The target was a MIP18 family-like domain-containing protein.

Target sequence: MIEEEEVWEKLEKVEDPEFGTSMVEMGLIDSVKIKDETVQVRFHLTAPMCPPTFALDMGEQIKESVSDIEGVESVAVQVKNHNRAEELNQRLEEG

Starting minibinder sequence: HRLLRKYLRERERVRKDIWSRMFYLDDEAERLEAMIRLGIDAERARRRLAEVERMRADLVEEYRRLKREYNRKIEEVMRAIAQ

Predicted complex (target, then binder):
Amino acid sequence: MIEEEEVWEKLEKVEDPEFGTSMVEMGLIDSVKIKDETVQVRFHLTAPMCPPTFALDMGEQIKESVSDIEGVESVAVQVKNHNRAEELNQRLEEG
Amino acid sequence: HRLLRKYLRERERVRKDIWSRMFYLDDEAERLEAMIRLGIDAERARRRLAEVERMRADLVEEYRRLKREYNRKIEEVMRAIAQ
């Protein structure tokens, strides 16, 4: 069984691209939802204009960290409030 | 707390430099991808894109290293202040 607390613990280790400590400490994780073996994570960035490659790297780090949890089969990540959010979300869904 | 402000300013200068370099690489990658799709100088564009991809990966790692370095320094100062 996937525990939401374990997801939040993994997310604490993901670094903010603006030199913040963790995304959790910075309040950048907007929601965590668990359905069966899928974890859905929505996040935003403090700088909506950050380089797309760094925004993608953040999303990939979230996927990797949460995928490491026993019982997780897929991770769906969505970025909000980025000037290229739609493009980034398409790329995050494909990877 | 002069040392804390110094490290925060240095960290911000590093962020600005790294982001500026990544913006440049992201823009170049986008232009190269367009050339490849349109068949304009596509072989040269593919070779250059591979180089840009490596440069982006290197810059991601450089940024991660610098973030750890400055965050460590700032944590040490914060602990000293808390005494």
């Amino acid at each position: 069984m996937i525990e939401e607390e374990e997801v939040w613990e993994k997310l604490e280790k993901v670094e903010d691209p603006e030199f913040g400590t963790s995304m959790v400490e910075m309040g950048l994780i907007d929601s965590v939802k668990i359905k069966d073996e899928t974890v859905q994570v929505r996040f935003h960035l403090t700088a909506p204009m950050c380089p797309p490659t760094f925004a993608l790297d953040m999303g990939e780090q979230i996927k990797e960290s949460v995928s490491d949890i026993e019982g997780v089969e897929s991770v769906a990540v969505q970025v909000k409030n980025h000037n290229r959010a739609e493009e980034l979300n398409q790329r995050l869904e494909e990877g | 707390h002069r040392l804390l402000r110094k490290y925060l300013r240095e960290r911000e200068r590093v962020r600005k430099d790294i982001w500026s370099r990544m913006f440049y690489l992201d823009d170049e990658a986008e232009r190269l991808e367009a050339m490849i799709r349109l068949g304009i100088d596509a072989e040269r564009a593919r070779r250059r894109l591979a180089e840009v991809e490596r440069m982006r990966a290197d810059l991601v790692e450089e940024y991660r290293r610098l973030k750890r370095e400055y965050n460590r320094k700032i944590e040490e100062v914060m602990r000293a202040i808390a005494q």

All structures and effects on binding described here came from computational prediction, not from laboratory measurement.

With R to Q at position 56 and Y to F at position 63, both in the binder's second helix, predicted association with the target improved. Q56 kept the hydrogen bond to target T53 but lost the arginine's packing against it. F63 still lay against target P17, F19 and F54, without the tyrosine's hydrogen bond to the P17 backbone. A plain aromatic ring may suit that nonpolar patch, though neither substitution was tested alone. This design became the parent.

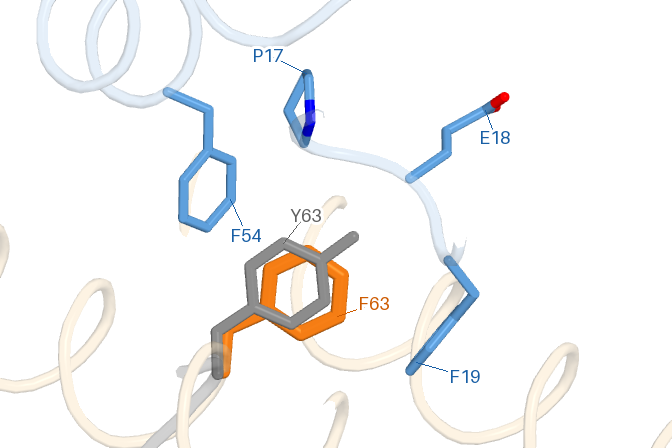
Y to F at binder position 63 beside target P17, E18, F19 and F54, with the old side chain gray, the new one orange and target residues blue. Here and below, any dashes link polar atoms that lie close in one sampled model; some don't hold up in repeat predictions, and the text doesn't count them.

Given R to Y at position 11, in the first helix, the binder was expected to bind about as well as the parent. Both side chains packed against target F19, and the hydrogen bond moved from the backbone of target F19 to that of E18. One long side chain with a polar tip apparently stood in for another. The parent was kept.

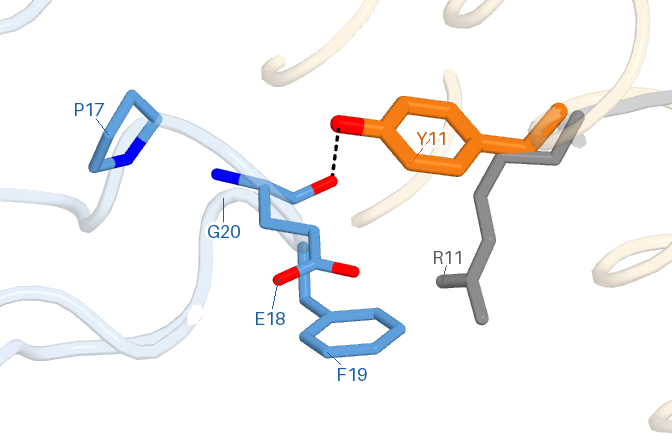
R to Y at binder position 11, with target P17, E18, F19 and G20.

The sequence containing E to R at position 30 and E to I at position 33 bound with roughly unchanged tightness in the model. These first-helix glutamates had formed salt bridges, E30 with target R84 and E33 with target R91. R30 instead put a positive charge near R84, and I33 made no consistent contact. The bridges therefore seemed to contribute little, perhaps because water competes well for such charges. Neither substitution was retained.

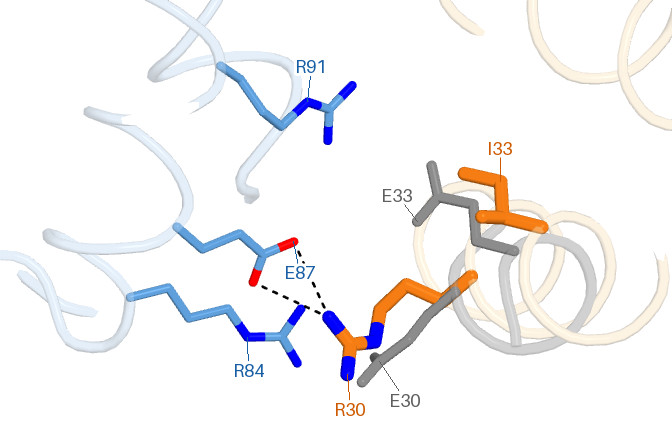
E to R at binder position 30 and E to I at position 33, with target R84, E87 and R91.

The variant with V to E at position 60 and K to I at position 67 showed a large loss of predicted affinity, and could not be placed reliably on the target. In the parent's second helix, V60 packed against target F54 and D57, while K67 lay on target F19 and hydrogen-bonded to the D16 backbone. A glutamate beside an aromatic ring and an aspartate would plausibly be unwelcome, but isoleucine also gave up the lysine's hydrogen bond. Both substitutions were discarded.

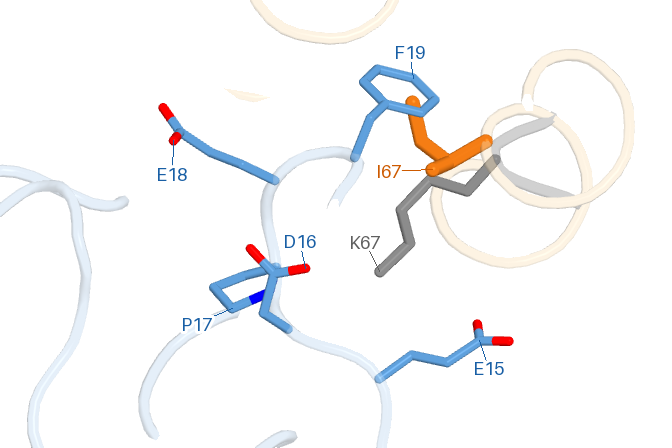
K to I at binder position 67, overlaid on the parent's pose, with target E15, D16, P17, E18 and F19.

For M to T at position 22 and R to D at position 64, the prediction was much weaker binding than the parent's, with no dependable bound arrangement. M22, in the first helix, had covered target P51, T53 and F54, and R64, in the second, had formed a salt bridge with target D57. Threonine was probably too short to fill the methionine's place, and aspartate could have repelled D57. Either might explain the result, and the parent stayed.

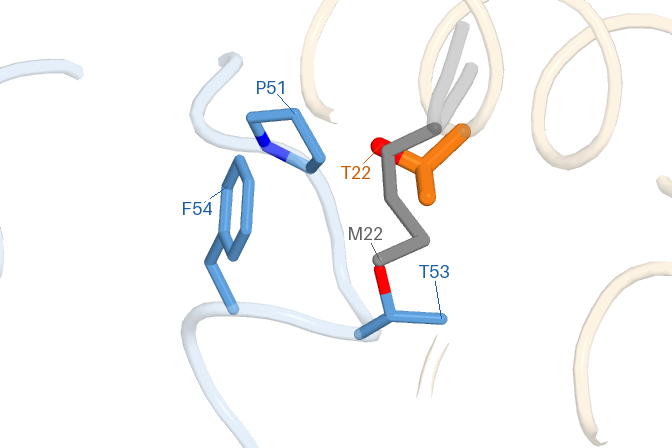
M to T at binder position 22, with target P51, T53 and F54.

With I to L at position 18 and F to I at position 23, both in the first helix, the modelled association held about steady. L18 packed against target F54 as isoleucine had. I23 reached only target P51, whereas phenylalanine had also touched M49 and C50. Elsewhere, binder L59 gained contact with target F54, and binder K67 lost its hydrogen bond to the target D16 backbone. These nonpolar exchanges seemed tolerable but were not carried forward.

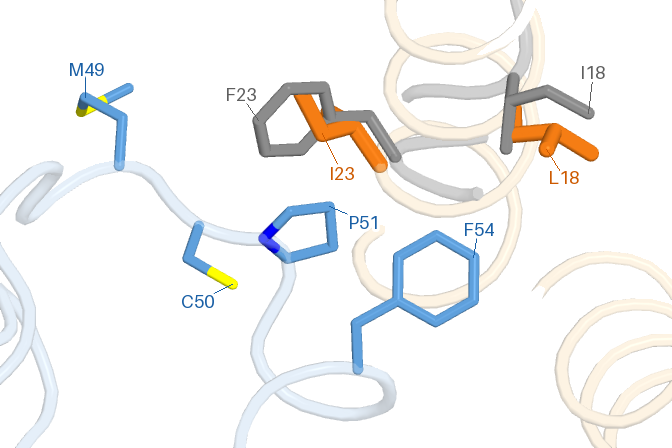
F to I at binder position 23 and I to L at position 18, with target M49, C50, P51 and F54.

When the binder was given F to H at position 23 and K to H at position 67, it was predicted to bind better. H23 stayed against target P51 and traded packing on M49 and C50 for a hydrogen bond to the M49 backbone. H67 remained on target F19 without the lysine's hydrogen bond to the D16 backbone. Histidine offers both a flat ring and polar nitrogens, which might suit either loop, but this pair did not reveal which site benefited. The design became the new parent.

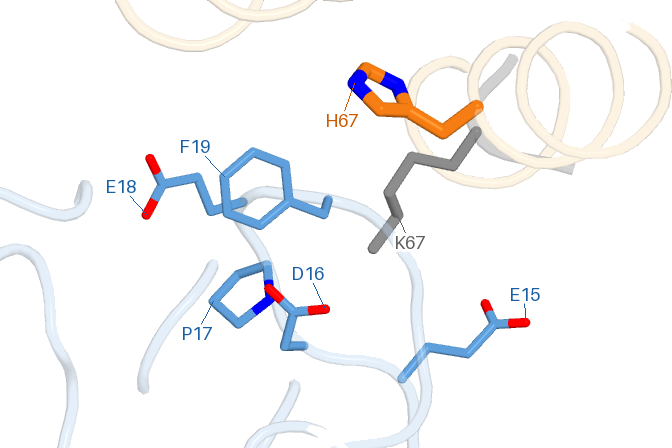
K to H at binder position 67, with target E15, D16, P17, E18 and F19.

The sequence containing M to H at position 22 and R to H at position 68 bound far more loosely in the prediction, and its placement was uncertain. R68, in the second helix, had only grazed target E15, whereas M22 had packed against target P51, T53 and F54. Losing the flexible, nonpolar methionine was thus the likelier cause, consistent with the earlier threonine design, although neither design isolated it. The parent was unchanged.

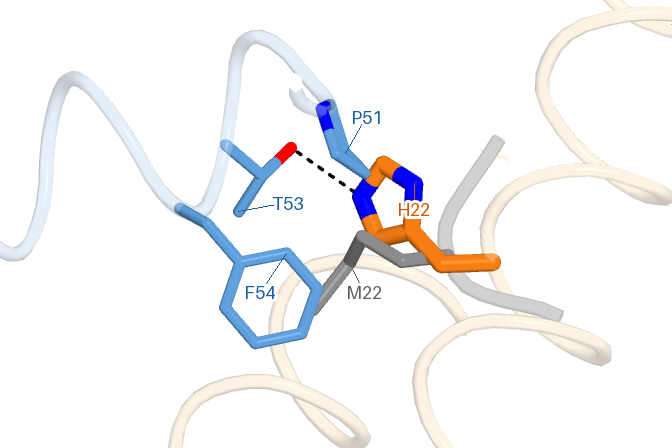
M to H at binder position 22, with target P51, T53 and F54.

The variant with R to M at position 11 lost predicted affinity. In this parent R11 only brushed target F19, and M11 had no lasting contact with the target. Binder N71 also lost its hydrogen bond to the F19 backbone. Since tyrosine had been tolerated here in an earlier parent, a side chain capable of hydrogen bonding may help seat this loop, though the faint direct contact left that uncertain. R11 was kept.

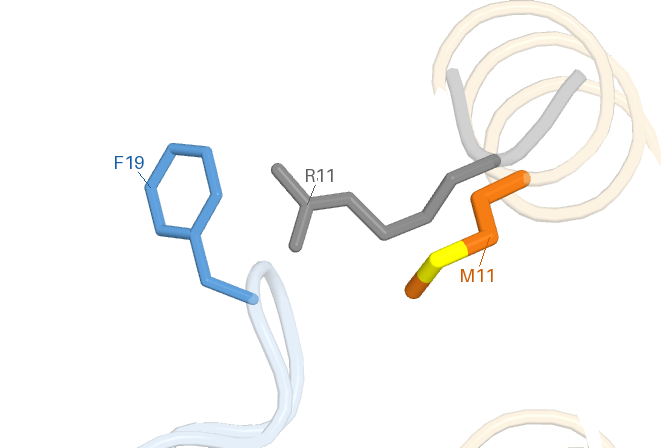
R to M at binder position 11, with target F19.

For I to F at position 18 and H to Y at position 23, computed binding was sharply weakened, and no trustworthy complex emerged. I18 had packed against target F54, while H23 had touched target P51 and hydrogen-bonded to the M49 backbone. Both replacements were larger and may have crowded the interface. Leucine at 18 and phenylalanine at 23 had been accommodated before, so the extra ring or the extra hydroxyl could have been responsible. The pair was dropped.

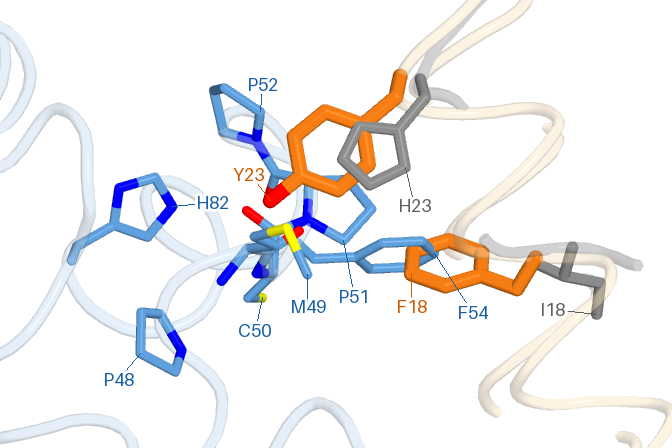
H to Y at binder position 23 and I to F at position 18, overlaid on the parent's pose, with target P48, M49, C50, P51, P52, F54 and H82.

With E to R at position 33, the predicted association improved. E33 had formed a salt bridge with target R91 but also sat near the like charge of target E87. R33 was free of that acidic pairing, yet lay near the positive R91, and binder E30 now approached E87. These contacts did not explain the gain, although they again suggested that the R91 bridge was dispensable. This design became the parent.

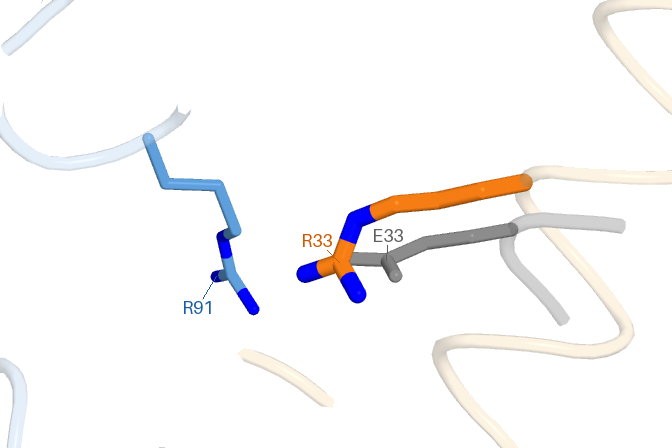
E to R at binder position 33, with target R91.

Given D to L at position 27, in the first helix, the binder was expected to bind much as before. D27 had made only marginal contact with target R84, and L27 found no stable partner, so the leucine apparently had nothing to pack against. Binder H23 lost its hydrogen bond to the target M49 backbone at no evident cost. The parent remained in place.

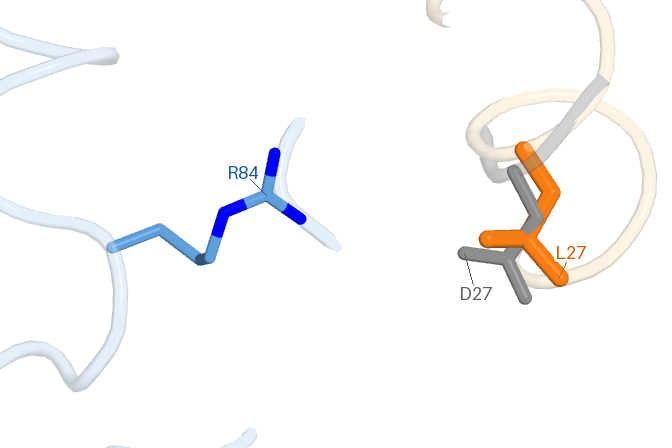
D to L at binder position 27, with target R84.

The sequence containing W to K at position 19 was modelled as binding far more loosely. The first-helix tryptophan had spanned target A47, C50, P51 and F54. Lysine kept only P51 from that group, and also packed against and formed a salt bridge with target E18. Binder R15 gained a hydrogen bond to the E18 backbone, but binder H67 lost its packing on E18, and binder N71 lost its hydrogen bonds to the backbone of target E18 and F19. The new polar contacts apparently could not replace a broad ring on a nonpolar surface. W19 was retained.

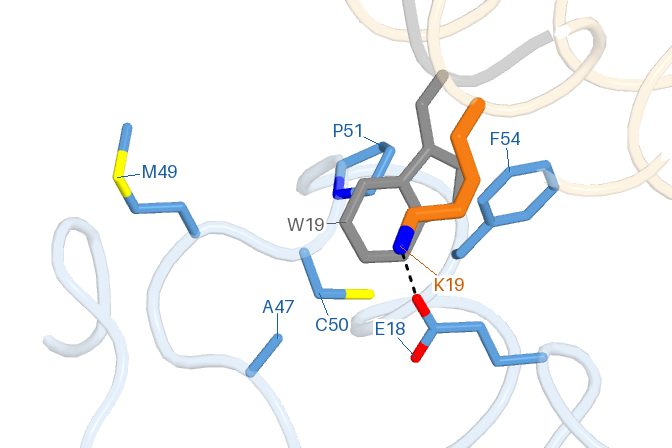
W to K at binder position 19, with target E18, A47, M49, C50, P51 and F54.

The variant with H to F at position 23, a return to the starting residue, gained predicted affinity. The hydrogen bond to the target M49 backbone disappeared, as did the salt bridge between binder R15 and target E18, but packing widened from target P51 alone to C50, P51 and P52. An aromatic ring against prolines was probably worth more. This hinted that H67 had driven the earlier gain from the paired histidines, although position 33 had changed since then. The design became the parent.

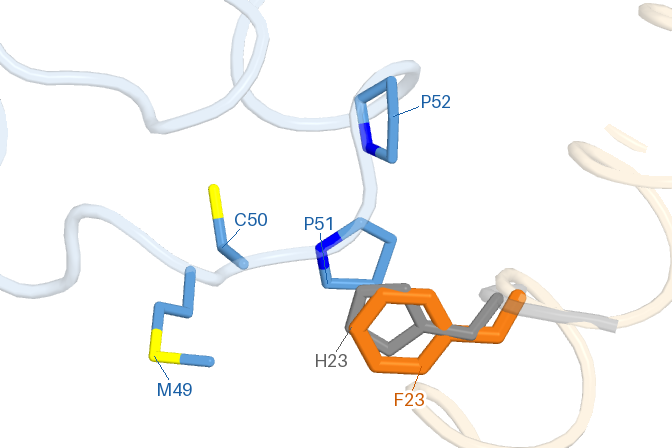
H to F at binder position 23, with target M49, C50, P51 and P52.

For F to P at position 63 and R to N at position 64, predicted binding fell far below the parent's. P63 still touched target P17 and F54 but no longer E18. N64 lost the arginine's packing on P17 and its salt bridge with target D57, and merely skimmed target E15. The first helix's contacts shifted too: binder W19 exchanged target A47 and C50 for P17 and E18, and binder F23 exchanged target P52 for M49. Proline may have distorted the second helix, but its effect could not be separated from the loss of R64. Neither substitution was kept.

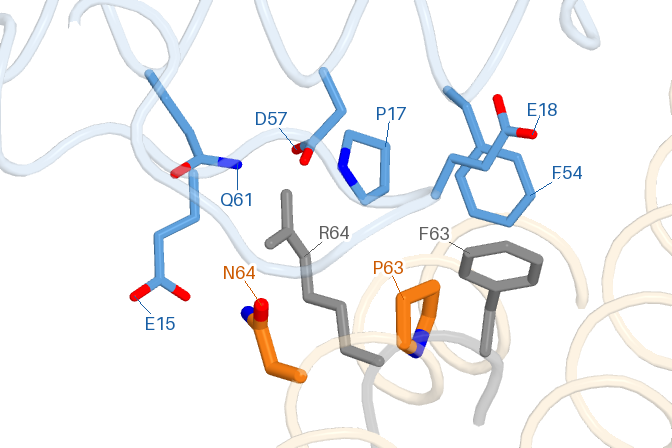
F to P at binder position 63 and R to N at position 64, with target E15, P17, E18, F54, D57 and Q61.

With M to F at position 22 and D to N at position 26, the predicted association deteriorated severely, leaving the binder's position in doubt. M22 had fitted against target P51, T53 and F54. D26, a turn further along, had packed against target P52 and hydrogen-bonded to both the backbone and side chain of T53. Aspartate suits such a site near the start of a helix, and neutral asparagine may have served less well. A rigid phenylalanine might equally have fitted poorly. The parent stood.

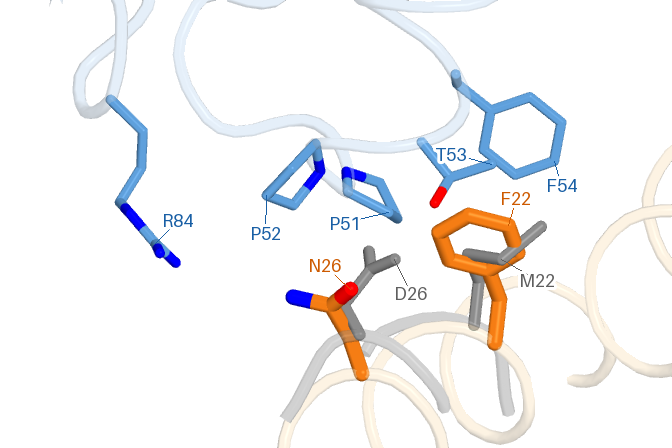
M to F at binder position 22 and D to N at position 26, overlaid on the parent's pose, with target P51, P52, T53, F54 and R84.

The best design overall was the one that restored F23. It differed from the start by E to R at position 33, R to Q at position 56, Y to F at position 63 and K to H at position 67. It was predicted to bind far better than the starting binder, with a confidently modelled interface.

Final sequence: HRLLRKYLRERERVRKDIWSRMFYLDDEAERLRAMIRLGIDAERARRRLAEVERMQADLVEEFRRLHREYNRKIEEVMRAIAQ

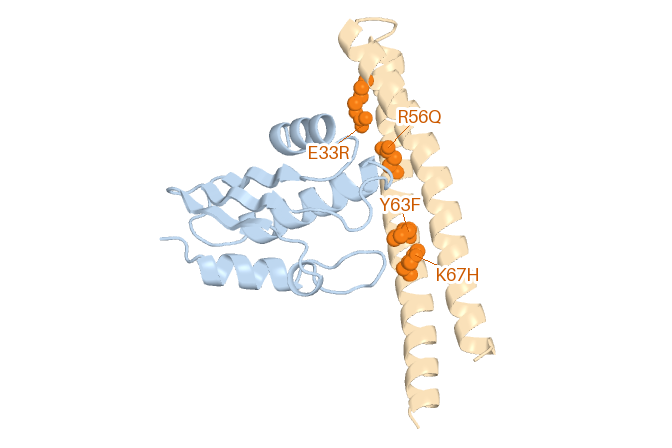
The whole final complex, with the target pale blue, the binder pale orange and the side chains that differ from the start as orange spheres.

The predictions favored a nonpolar core over target A47, C50, P51, P52 and F54. On the binder's first helix, that meant tryptophan at 19, phenylalanine at 23, an aliphatic residue at 18 and methionine at 22, which was replaced only in paired substitutions, each time with a large predicted loss. On the second helix, V60 and F63 covered target F54, with F63 also reaching P17 and E18.

Around this core, the favored designs held target T53 with binder D26 and Q56, paired binder R64 with target D57, and met target E18 with binder H67 and N71. Binder position 11 did better with arginine than with methionine, and position 33 with arginine than with glutamate, while the salt bridges to target R84 and R91 seemed optional. The predictions argued most directly against replacing W19 with a charged residue. On the weaker evidence of paired substitutions, they also disfavored extra bulk at 18 or 23, acidic residues at 60 or 64, proline at 63 and removing the charge at 26.